Replacements in a minibinder against a GIY-YIG nuclease family protein

The target is a GIY-YIG nuclease family protein from Hyphomicrobiales.

Target sequence: MNAQSILHSLVTQAQQRTADLPRDERGIYGLIDHAGQLRYIGCTTKVAENFRKRIHQRHRTGSETHSHYFSKIYNTGRMWRDRLTQRDNTDAKIAKDLRSAFIAEYCRAVCVPLTLSEREIVGLETTVIALAPPETTRWNRATSEFYQEPSDLVDLLVRKLALSREMIAAIERQRTIFEARFTRNC

Starting binder sequence: MTMEELFEKYKSQIDPGELEDLLDDYDFHMSQQRKFLIRKGASDETIEKEDRRLFEAFLEKLQELLRQ

A model of the two together, with the target as the first chain:
Amino acid sequence: MNAQSILHSLVTQAQQRTADLPRDERGIYGLIDHAGQLRYIGCTTKVAENFRKRIHQRHRTGSETHSHYFSKIYNTGRMWRDRLTQRDNTDAKIAKDLRSAFIAEYCRAVCVPLTLSEREIVGLETTVIALAPPETTRWNRATSEFYQEPSDLVDLLVRKLALSREMIAAIERQRTIFEARFTRNC
Amino acid sequence: MTMEELFEKYKSQIDPGELEDLLDDYDFHMSQQRKFLIRKGASDETIEKEDRRLFEAFLEKLQELLRQ
């Protein structure tokens, strides 16, 4: 499979919920934001780090670092946690769990399984990213960007999960902290 | 040792959130450095040496948390 056919597959295949991703395959993958747009192209090269583990476990529920793009990008508003100062904070844990549920509900992924060596997969990843339209690799280049909270979707999710009054107050406190650090009052 | 085995071994001695963040940071550094070296055409020996260096650095940070 060449880089052009891999890119074509990433942009045309049916997008999957992260929970449904393959548990025994590795290769090149794409992360799909809540609006249905491909934003990140990456790879996983080891059988032990399969697509589902890399995306559903690491990207979705990991720390808010750039190795976990779903977690990083959606660390905003009511889903925000300060990774360095709030590790044990109960409110922040509720916000992080909400973020993980948000990504499971509204985000997607696409995958191209490959049986190539690690070096070959990494080389293909580089070429696929270079061929890809810039909008499909925006997260690959973003160093300090954050998303505005998709508040209508978060409202629906809060209702779907039946969060208690106390949990709603907790995530509202997290939003206030986020806004004080990163945004101006509008 | 896997990330899961490390977590299970130390979860009673280190705050689980701090342990999770430490393990995620280590996993990130390993992945990024490995890709970087592959792109630079480094030998398998060089990559293995760097993997070991990063693991030893991780162990030092882990020991610092255990002292707290």

Nothing here is measured experimentally: the structures and all effects on binding are a model's predictions.

Step 1. The starting binder, which serves as the reference until a variant outranks it, receives D15H and K35Y. Loop residue D15 lies near the like-charged target D88, while K35, in helix 2, rests on target V122 and forms a salt bridge with target E125. The variant ranks worse and is discarded. H15 hydrogen-bonds to the backbone of target D88, and Y35 touches the same two residues as lysine. Target E125, however, trades its salt bridges with binder K35 and R39 for a hydrogen bond to tyrosine, which may outweigh any relief of repulsion at position 15.

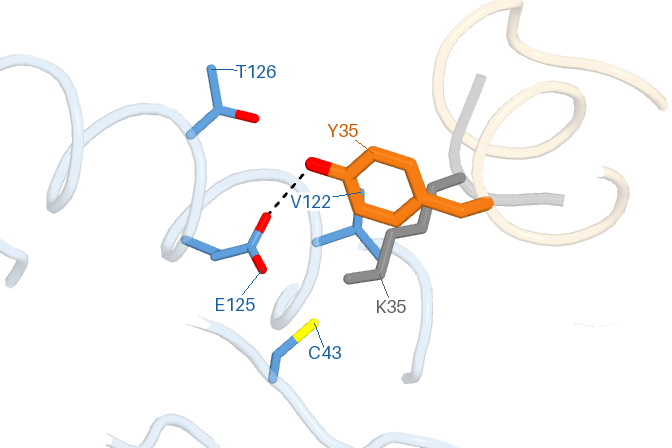
K35Y near target C43, V122, E125 and T126, with the old side chain in gray, the new one in orange and target residues in blue. Dashes in these pictures mark polar contacts in a single prediction; the text follows the consensus of the predictions, so the two can differ.

Step 2. D15H is paired with R39P, which replaces a helix 2 arginine that is salt-bridged to target E125. This design ranks far worse and is dropped. It cannot be placed reliably on the target. Proline removes the charge and lacks the amide hydrogen that a helix uses, so it plausibly disturbs both the contact and the helix carrying it.

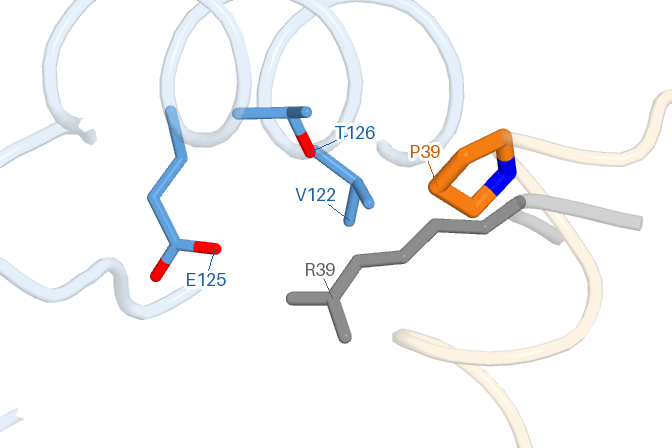
R39P beside target V122, E125 and T126.

Step 3. The replacements are F28H and I47W. F28, in helix 2, lies against target loop residues H66 and S67, and I47, in helix 3, only grazes target R119. The ranking is essentially unchanged, and the reference stays. H28 preserves both loop contacts and adds a hydrogen bond to target S67, while W47 makes no persistent contact. A smaller, polar ring appears acceptable at position 28.

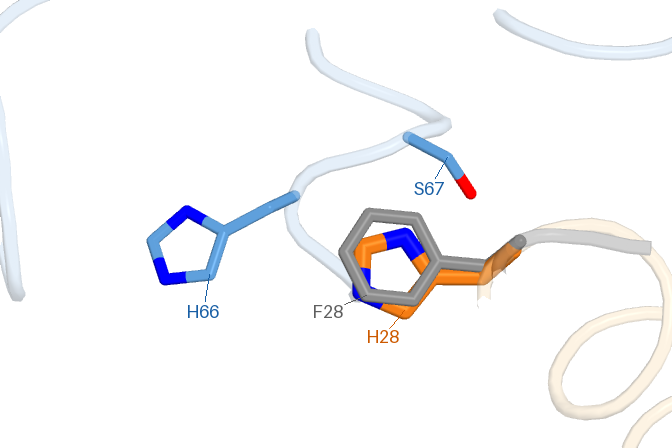
F28H with target H66 and S67.

Step 4. S43M and I47D alter a loop serine and the nearby helix 3 isoleucine, each in marginal contact with target R119. The pair ranks far worse and is not kept. With no dependable binding mode, contacts cannot explain the result. One possibility is damage to the binder's own fold, since serine often caps the start of a helix and aspartate substitutes poorly for a hydrophobic residue.

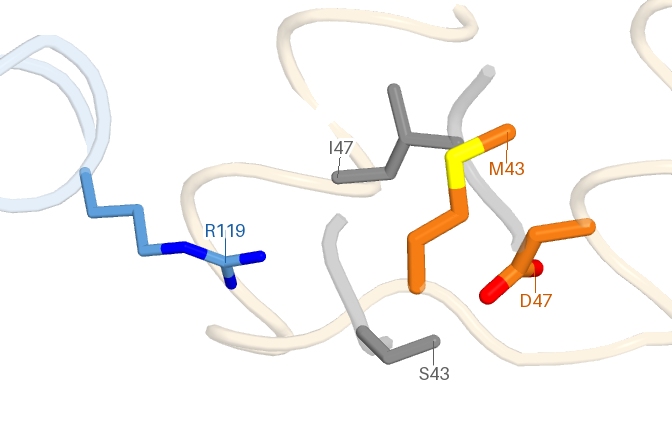
S43M and I47D near target R119, with the variant superimposed on the reference pose.

Step 5. R34E, G41E and I47H are made together. R34, in helix 2, pairs with target E118 but lies near the positive target K46; loop residue G41 and I47 both brush target R119. The variant ranks far worse and is rejected. Its placement is uncertain. The charge reversal probably sets position 34 against target E118, although losing a flexible loop glycine or changing I47 could also contribute.

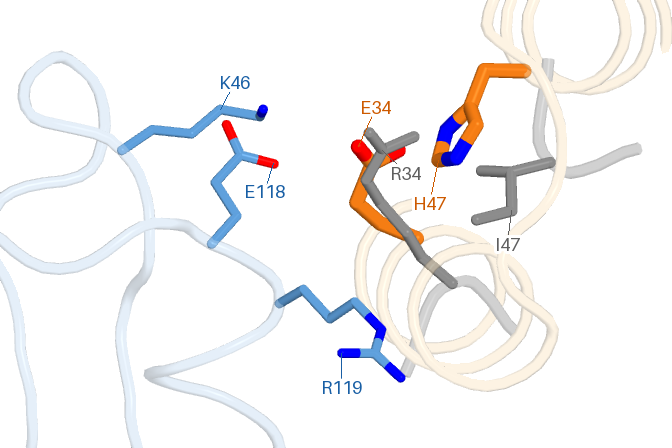
R34E and I47H with target K46, E118 and R119.

Step 6. R34Y replaces the same arginine, and A42W enlarges a loop residue whose backbone hydrogen-bonds to target R119. The result ranks worse, so neither is retained. Y34 contacts target K46 and E118 and hydrogen-bonds to the latter. W42 keeps the backbone bond, but binder I38 loses contact with target E118. A neutral hydrogen bond may be an inadequate substitute for the salt bridge, and the tryptophan adds bulk without a new contact.

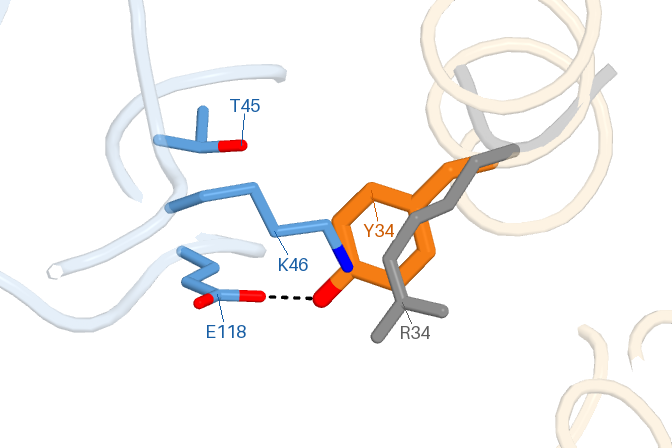
R34Y among target T45, K46 and E118.

Step 7. K35L is combined with I47W, changing the lysine that meets target V122 and E125 and the isoleucine at the edge of target R119. This combination ranks far worse and is set aside. No well-defined complex emerges. Because I47W is tolerated alongside F28H in step 3, suspicion falls on L35, which could offer a hydrophobic surface to target V122 but no charge to target E125.

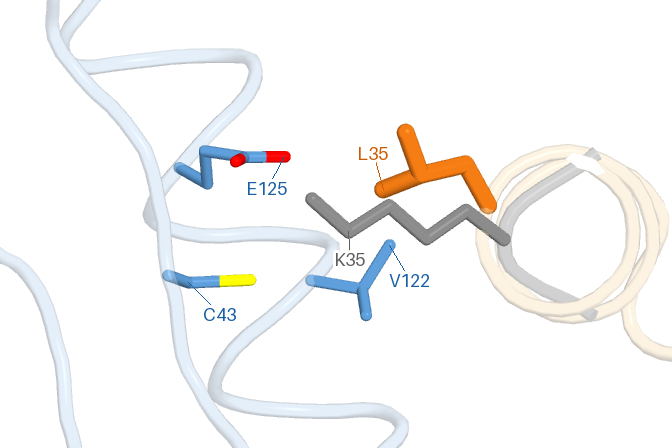
K35L near target C43, V122 and E125, with the variant superimposed on the reference pose.

Step 8. E18P and F28N change two helix 2 residues, the first resting on target R87 and the second on target H66 and S67. The variant ranks about level with the reference, which stands. P18 touches target R87 and D88, while N28 touches target S67 and H68 and hydrogen-bonds to the serine. Proline is probably tolerated because it lies near the start of the helix, and position 28 appears not to require an aromatic ring.

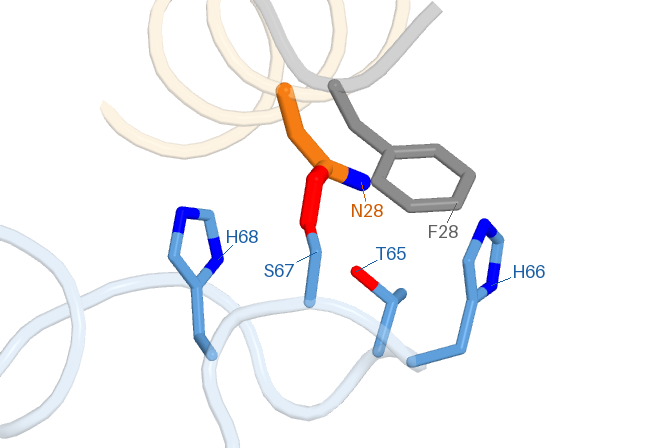
F28N against target T65, H66, S67 and H68.

Step 9. E4D shortens a helix 1 glutamate that pairs with target K53, and F28H again replaces the ring on target H66 and S67. The design ranks better and becomes the reference. D4 forms salt bridges with target K53 and R58 and a hydrogen bond with target Q57, while H28 again adds its bond to target S67. The level result in step 3 suggests that the wider polar network of D4 matters, although neither replacement is tested alone.

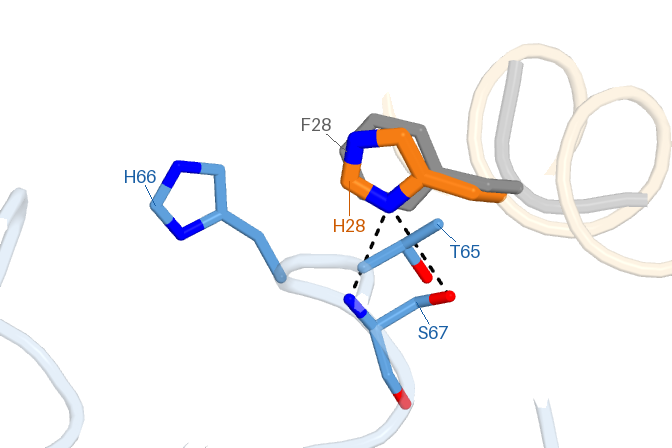
F28H beside target T65, H66 and S67.

Step 10. R34I and K35D replace the adjacent basic residues that pair with target E118 and E125, respectively; K35 also touches target V122. The variant ranks far worse, leaving the reference in place. The model finds no reliable arrangement for it. Removing two positive charges and presenting a carboxylate to this acidic face of a target helix probably turns attraction into repulsion.

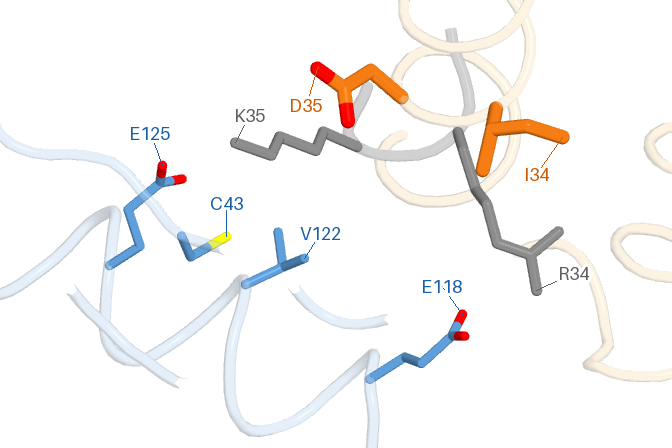
R34I and K35D with target C43, E118, V122 and E125.

Step 11. D4E, D24E and A42E introduce three glutamates. D4 engages target K53, Q57 and R58; D24, in helix 2, hydrogen-bonds to the backbone and side chain of target S63 and touches target H68; the A42 backbone bonds to target R119. The design ranks worse and is not adopted. E4 keeps both salt bridges but loses target Q57. E24 exchanges the serine hydrogen bonds for one to target H68 and a salt bridge with target R58, while E42 retains the backbone bond. The longer acids may fit their polar partners less well, but the cost cannot be assigned to one position.

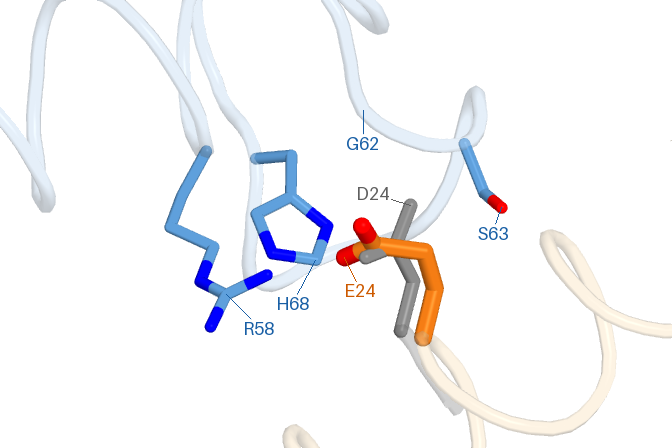
D24E among target R58, G62, S63 and H68.

Step 12. The replacements are E18D, M30D and S43W. E18 rests on target R87 near the like-charged target D88, M30 in helix 2 has no lasting target contact, and S43 skims target R119. The ranking hardly moves, and the reference is kept. New salt bridges join D18 to target R87, D30 to target K46 and D24 to target R58, while W43 stays peripheral. Binder K35 loses contact with target V122, and binder R39 loses a hydrogen bond to target T126, so gains and losses may cancel.

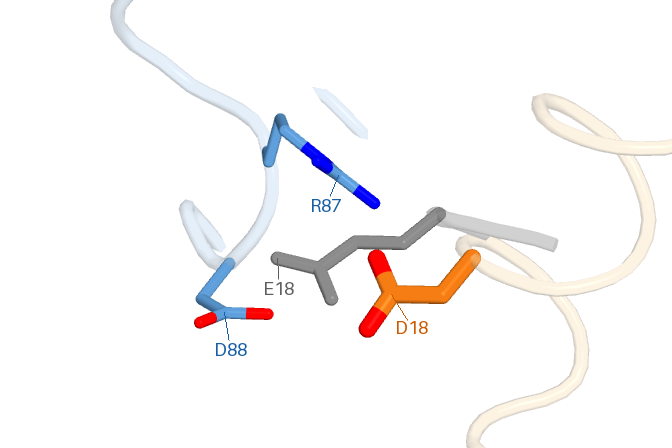
E18D beside target R87 and D88.

Step 13. G17M adds a side chain early in helix 2, where glycine makes no consistent target contact, and I47L changes the residue grazing target R119. This variant ranks better, and both replacements are carried forward. M17 lies against target R81 and K93, binder D21 gains a hydrogen bond to target S63, and L47 remains marginal. Methionine may benefit from the long aliphatic stems of those basic residues, and it favors a helix more than glycine does, though a contribution from L47 cannot be excluded.

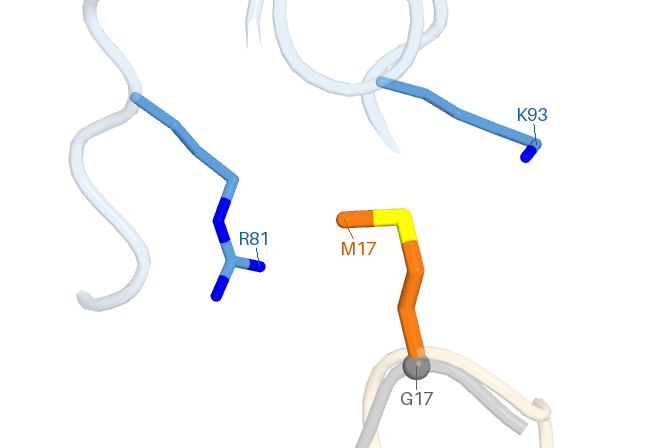
G17M with target R81 and K93.

Step 14. M3I changes a helix 1 residue lying on target R58. It comes with D24E, which lengthens the acid that touches target G62, S63 and H68 and hydrogen-bonds to the serine. The two rank about the same as the reference and are not taken up. I3 still contacts target R58, and E24 this time preserves the hydrogen bonds to target S63. Either acid seems acceptable at position 24 when those bonds survive.

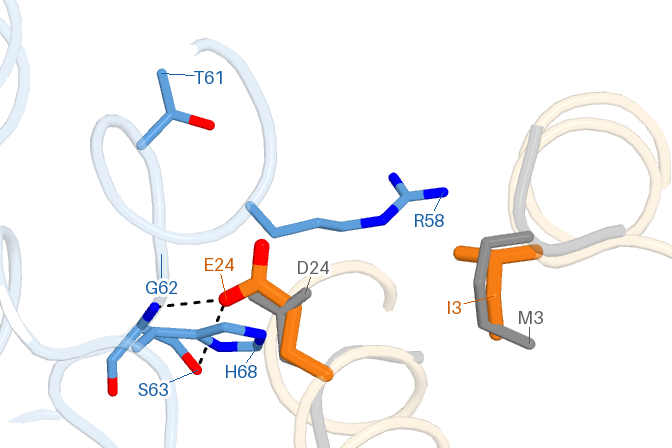
D24E and M3I with target R58, T61, G62, S63 and H68.

Step 15. D27N, D44L and L47F are introduced. D27, in helix 2, forms a salt bridge with target R54, and D44, in helix 3, forms one with target R119, which L47 only brushes. The variant ranks worse and is discarded. N27 scarcely reaches target R54, and neither L44 nor F47 holds a target contact. Also lost are the E18 salt bridge to target R87, a D24 hydrogen bond to target S63 and the A42 backbone bond to target R119. Removing two acids that face arginines probably loosens the modelled interface along its length.

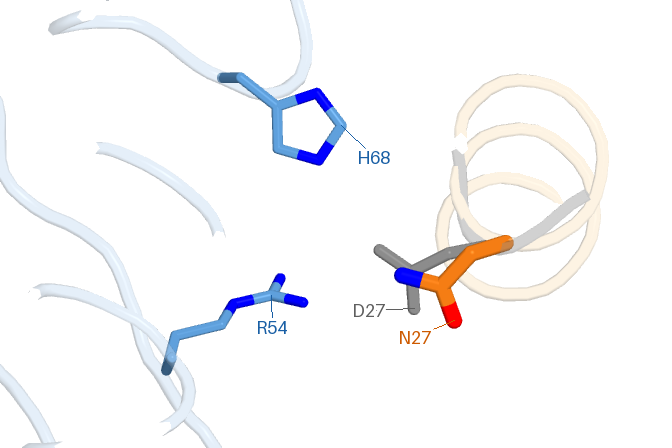
D27N near target R54 and H68.

Step 16. M3V, E18Q and S31V are combined. M3 lies on target R58, E18 touches and forms a salt bridge with target R87, and S31, in helix 2, has no stable partner on the target. The design ranks better and becomes the reference. V3 only grazes target R58, as V31 does target T45 and R54, and Q18 stays on target R87 without the salt bridge. Binder M17 extends to target R87 and D88 and binder D27 settles against target R58, while H28 loses its packing against target S67. A neutral residue near target D88 may help, but these contacts do not clearly explain the gain.

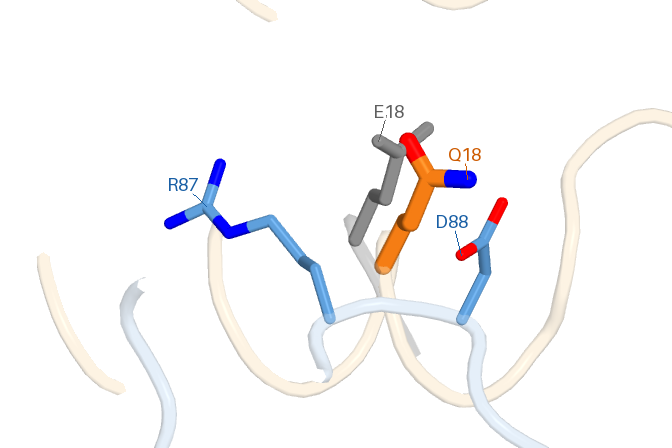
E18Q beside target R87 and D88.

The design from step 16 is the best overall. It carries M3V, E4D, G17M, E18Q, F28H, S31V and I47L, ranks far better than the starting binder, and has a confidently predicted interface.

Final binder sequence: MTVDELFEKYKSQIDPMQLEDLLDDYDHHMVQQRKFLIRKGASDETLEKEDRRLFEAFLEKLQELLRQ

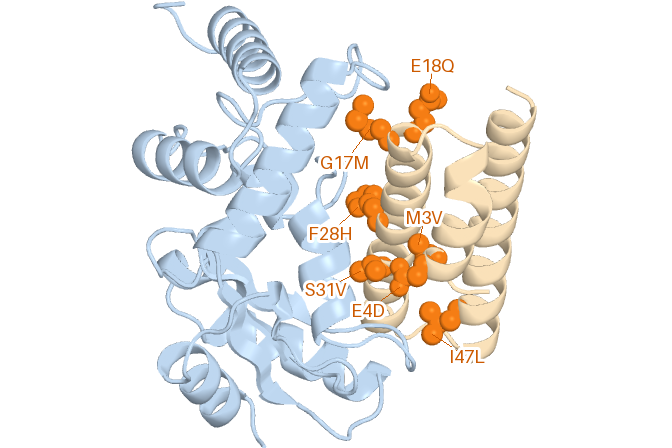
The whole final complex, with the target in pale blue, the binder in pale orange and the side chains that differ from the start as orange spheres.

The predictions favor a binder whose helix 2 matches two differently charged regions of the target. Its later part calls for basic side chains, with R34 facing target E118 and K35 and R39 facing target E125, around a hydrophobic I38 that rests on target E118, R119 and V122. Just beyond it, the A42 backbone and an acidic D44 hold target R119. The earlier part of the helix calls for acids: E20 for target K96, D21 for target R81 and R83, D25 for target R83, and D27 for target R54 and R58, with D24 hydrogen-bonded to target S63.

Around this core, the better-ranked designs have a short acid at binder position 4, near target K53, and methionine at position 17, against target R81, R87, D88 and K93, although each arrives with another replacement. Positions 18 and 28 accept varied side chains, with glutamine and histidine in the best design. The predictions disfavor variants that remove the positive charge at 34, 35 or 39, put proline late in helix 2, or neutralize 27 and 44 together. No variant with a larger residue in the loop at 41 to 43 ranks better, and extra salt bridges do not by themselves ensure stronger predicted binding.